Q: The target is pseudoazurin from Bombella: MEDSMFKFAGGALALFMATALSATAATVDVKMLTHGSDGAYAFEPGVVRIHSGDSVRFIPTDRGHNVQSIPGMIPAGAQSFSVPFSQERTIKFTTPGVYGYKCLPHYSFGMVGLVVVDNANNEAQARKAPMYGKAKDRFEQLFQQVDNASK
The starting minibinder is: MSEEDKERLKELLKRLYKIAPPGNREFIQKVIKNPGEQYLEAVRNLYEALKKIEKYREKMKEEGLLEEFEEFFEEQ

A: All structures and binding effects described here are predictions; none come from measurements.

Q: What does F27H do? Binder F27, in helix 2, rests against the target's F85, L104 and P105.

A: The predicted effect is negative, and the variant cannot be placed reliably on the target. A smaller, more polar ring probably suits this hydrophobic patch less well. The starting sequence remains the working design.

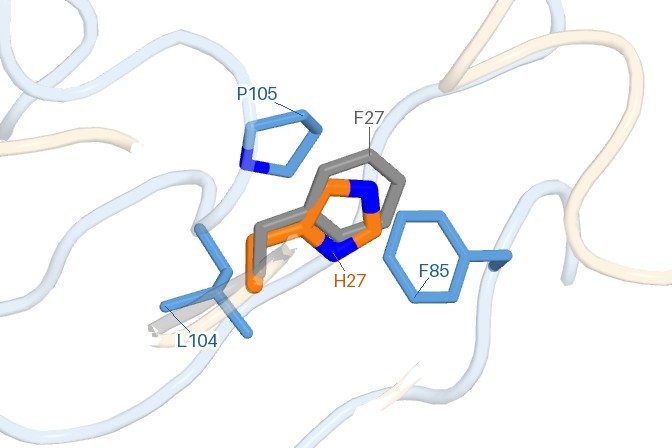
F27H laid onto the earlier pose near target F85, L104 and P105, with the old side chain gray, the new one orange and target residues blue. Each close-up shows one of several predicted models, with close polar atoms joined by dashes; the text goes by what most predictions agree on, which may be fewer bonds.

Q: Binder N24 hydrogen-bonds to target S108 and the backbone of P105. What about N24Y?

A: Predicted affinity falls, so N24 stays. The binding pose becomes uncertain, perhaps because tyrosine is too bulky for this spot.

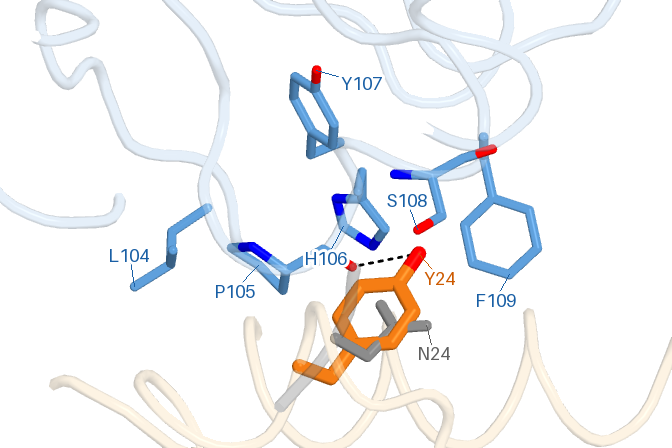
N24Y beside target residues L104 through F109.

Q: In helix 3, binder L46 touches target F109. How does L46Q fare?

A: It is predicted to boost binding and enters the working design. Q46 hydrogen-bonds to the backbone of target P105, while binder N24 gives up its own bond there and meets F109. Glutamine seems to fit, though the new bond need not be the cause.

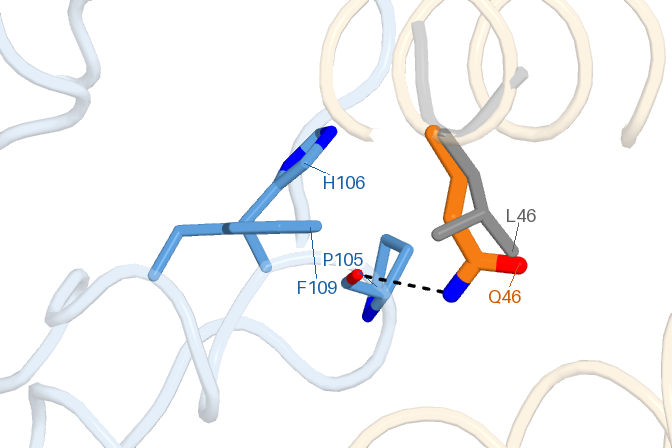
L46Q with target P105, H106 and F109.

Q: And F27Y, replacing the binder ring that lies on target F85, L104 and P105?

A: The predicted effect is negative, leaving F27 in place. No dependable pose emerges. Tyrosine adds only a hydroxyl, which may be crowded or lack a polar partner here.

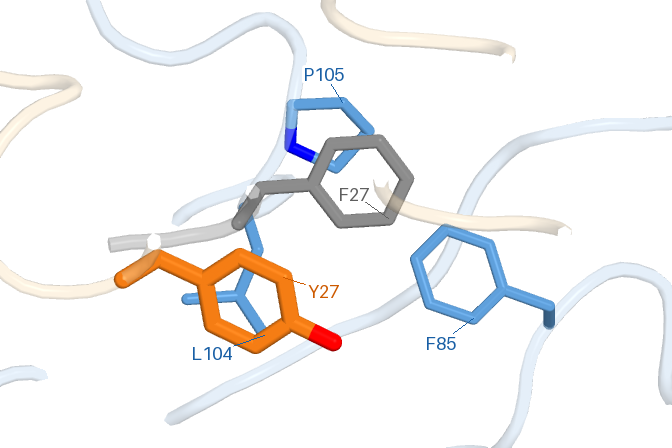
F27Y with target F85, L104 and P105.

Q: Binder A42 starts out against target G64 and F85. What happens with A42Q?

A: Predicted affinity falls sharply, and the replacement is dropped. The model cannot settle how this variant docks. Helix 3 probably runs too close to the target here to admit a long side chain.

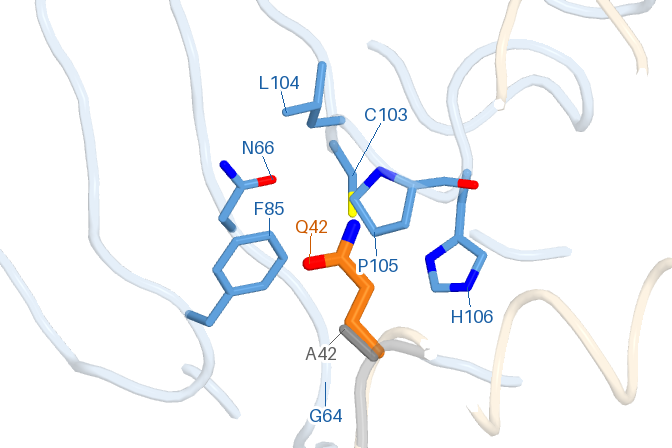
A42Q laid onto the earlier pose near target G64, F85 and P105.

Q: Binder N45 touches target H106 and makes hydrogen bonds involving backbone atoms with Y41 and R63. What does N45S bring?

A: The predicted effect is strongly positive, and the working design takes it. S45 hydrogen-bonds to H106 instead, and binder Q46 now leans on target P105. The shorter polar side chain may let the helix sit more snugly.

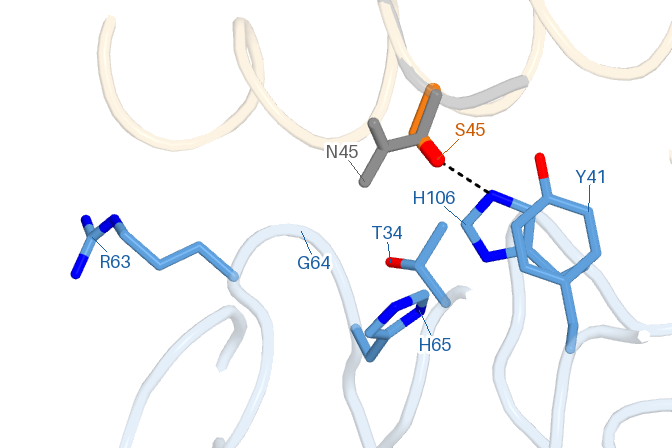
N45S among target Y41, R63, G64 and H106.

Q: Next is E26N. Binder E26 forms a salt bridge with target K102 and lies against L104.

A: This is predicted to diminish binding greatly, so E26 stays. N26 only grazes K102, and a new bond from binder N24 to the backbone of target S108 does not compensate. Glutamate's charge and reach probably both matter.

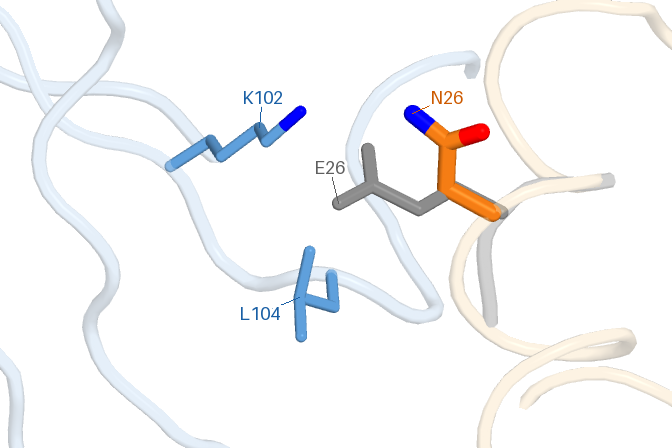
E26N with target K102 and L104.

Q: What about E26R+E41M+A42K? Binder E26 pairs with target K102, E41 pairs with R63 and hydrogen-bonds to S86, and A42 touches F85.

A: Predicted affinity falls steeply, and none is kept. The pose is unreliable. Removing the acidic partners of K102 and R63, adding positive charge and crowding position 42 could each contribute, but their effects cannot be separated.

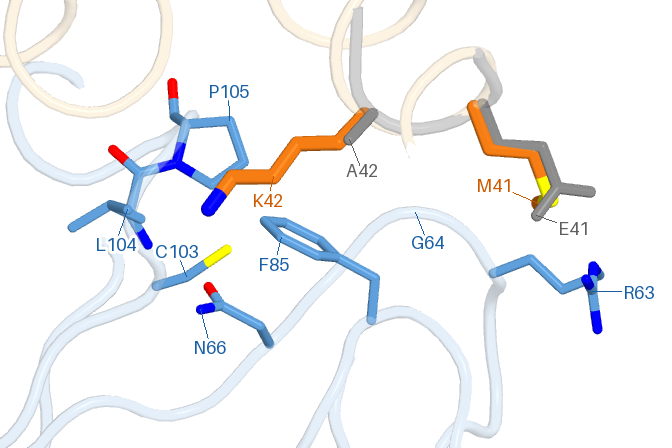
E41M+A42K from this variant, laid onto the earlier pose near target R63, G64 and F85.

Q: How does F27L do, with leucine replacing the binder ring on target F85, L104 and P105?

A: It is predicted to diminish binding and is set aside. L27 still reaches F85 and P105 but misses L104. Binder N24 also loses target F109, and Q46 its bond to P105. Together with histidine and tyrosine, this suggests the patch favors a full-sized, nonpolar ring.

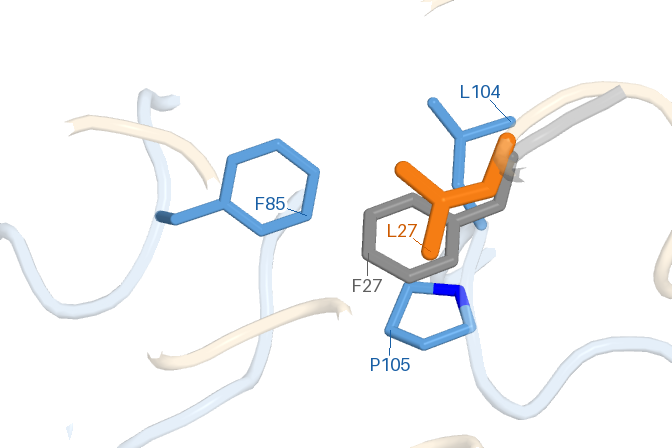
F27L with target F85, L104 and P105.

Q: Binder Q46 touches target P105 and hydrogen-bonds to its backbone. What follows from Q46A?

A: The predicted effect is negative, so glutamine remains. A46 touches P105 without the bond. Binder N24 loses target F109, while binder P22 gains Y132. Alanine may simply fill too little space.

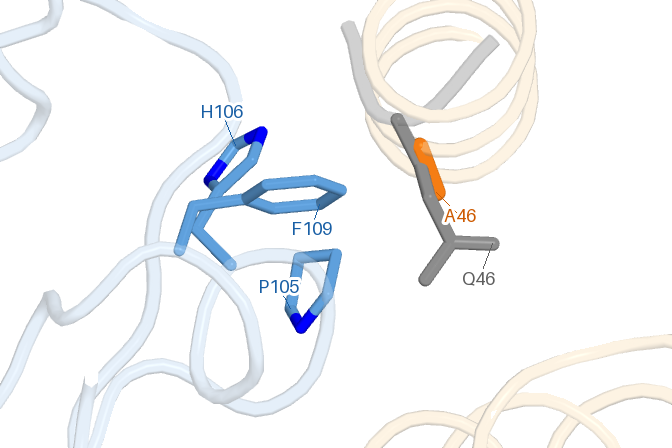
Q46A with target P105, H106 and F109.

Q: And A42G, where the binder's alanine touches target F85?

A: Predicted affinity rises, and G42 joins the working design. It only brushes target G64, F85 and P105. Binder S45 gains contact with G64, although binder Y39 leaves F85 and E41 no longer lies against R63, keeping its salt bridge. Glycine usually destabilizes helices, but here even a methyl group may hinder close approach.

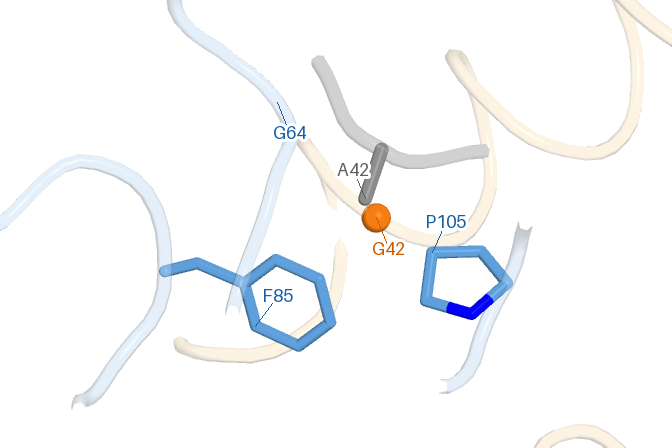
A42G with target G64, F85 and P105.

Q: Now P22F+N24T+E41D. Binder P22 touches target Y132, N24 hydrogen-bonds to S108, including through backbone, and E41 engages R63 and S86.

A: The combination is predicted to boost binding, and all three carry forward. F22 meets Y132, T24 keeps just the backbone bond to S108, and D41 preserves the salt bridge to R63 and the bond to S86. Binder Y39 regains target F85, while binder P21 leaves S108. A broader surface against Y132 or better-fitting short side chains could help, but no replacement can be credited alone.

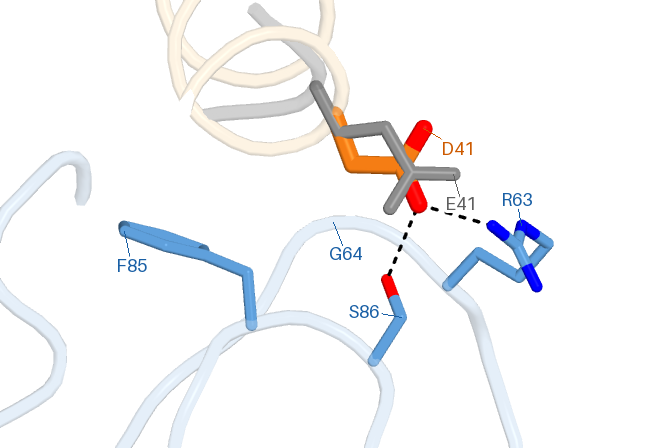
E41D from this variant, with target R63, G64, F85 and S86.

Q: What does Q46L do in this setting, replacing the binder glutamine that touches and hydrogen-bonds to target P105?

A: Predicted affinity is about unchanged, and Q46 stays. L46 touches P105 without bonding, while binder T24 loses its bond to target S108 and L50 loses F109. Glutamine's earlier advantage apparently depends on its surroundings. Given the alanine result, size may count more than the hydrogen bond here.

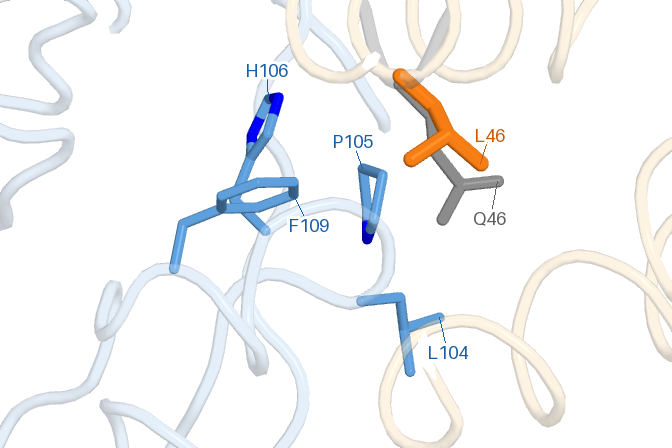
Q46L with target L104, P105, H106 and F109.

Q: Binder L66, in helix 5, has no lasting contact with the target. What about L66I?

A: The predicted effect is neutral, and it is not adopted. I66 also stays clear of the target. The same T24 and L50 contacts disappear, suggesting they can come and go at little cost.

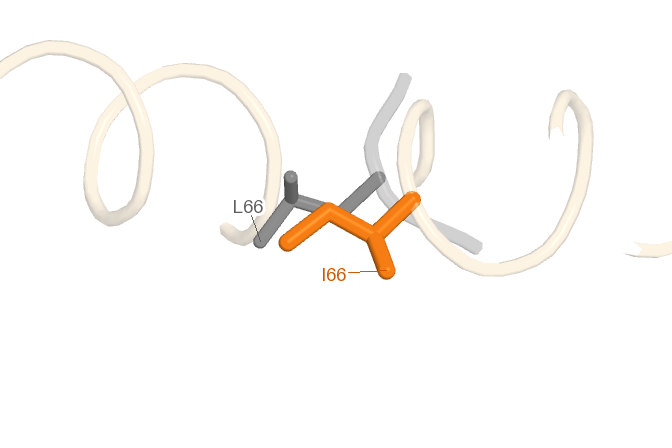
L66I, with no target residue close enough to draw.

Q: And E58K? Binder E58, in helix 4, likewise has no steady target partner.

A: Predicted affinity holds about level, so the working design keeps E58. K58 finds no partner either, probably making the charge reversal unimportant. Binder S45 loses a bond to the backbone of target G64, with no evident local cause.

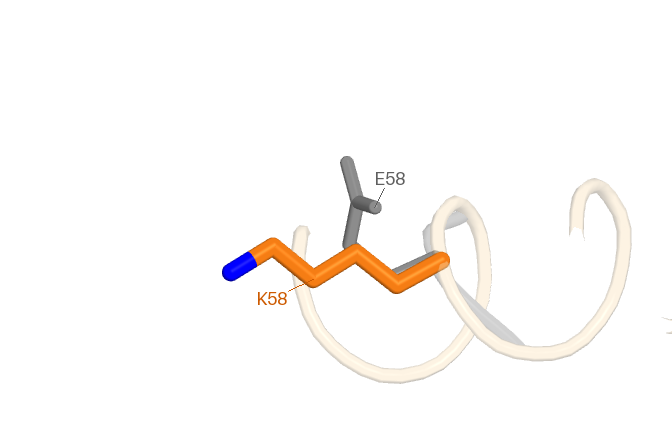
E58K, with no target residue close enough to draw.

Q: Binder A49 sits against target Y41 and F109. How does A49F fare?

A: The predicted effect is strongly negative, and A49 stays. F49 touches the same residues, but hydrogen bonds from binder T24 to target S108 and from S45 to H106's backbone are lost, as is E26's contact with L104. The large ring probably wedges the surfaces apart.

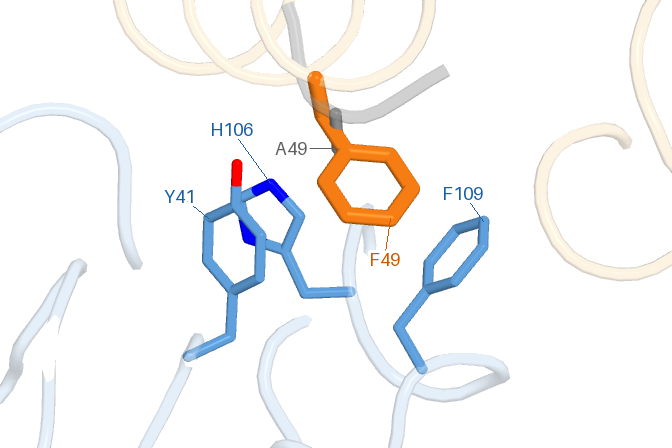
A49F with target Y41, H106 and F109.

Q: Which design comes out best?

A: The one carrying P22F+N24T+E41D+A42G+N45S+L46Q, with a confidently modelled interface and predicted affinity far above the start: MSEEDKERLKELLKRLYKIAPFGTREFIQKVIKNPGEQYLDGVRSQYEALKKIEKYREKMKEEGLLEEFEEFFEEQ

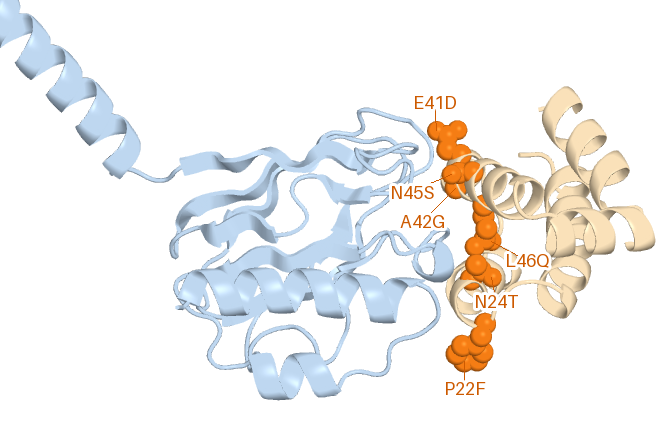
The whole final complex, with the target pale blue, the binder pale orange and side chains that differ from the start as orange spheres.

Q: What does this target want from a binder?

A: The predictions favor phenylalanine at binder position 27, covering target F85, L104 and P105, with glutamate at 26 facing K102. An acid at 41 pairs with target R63, though it is varied only in combinations, as is position 22, where phenylalanine meets target Y132.

Along binder helix 3, they favor small residues at the closest approach: glycine at 42, serine at 45 bonding to target H106, and alanine at 49 against target Y41 and F109. Position 46 suits a longer side chain beside P105, either glutamine or, in the improved design, leucine.

They disfavor bulk at binder positions 24, 42 and 49, polar rings or leucine at 27, alanine at 46, and losing the glutamate at 26.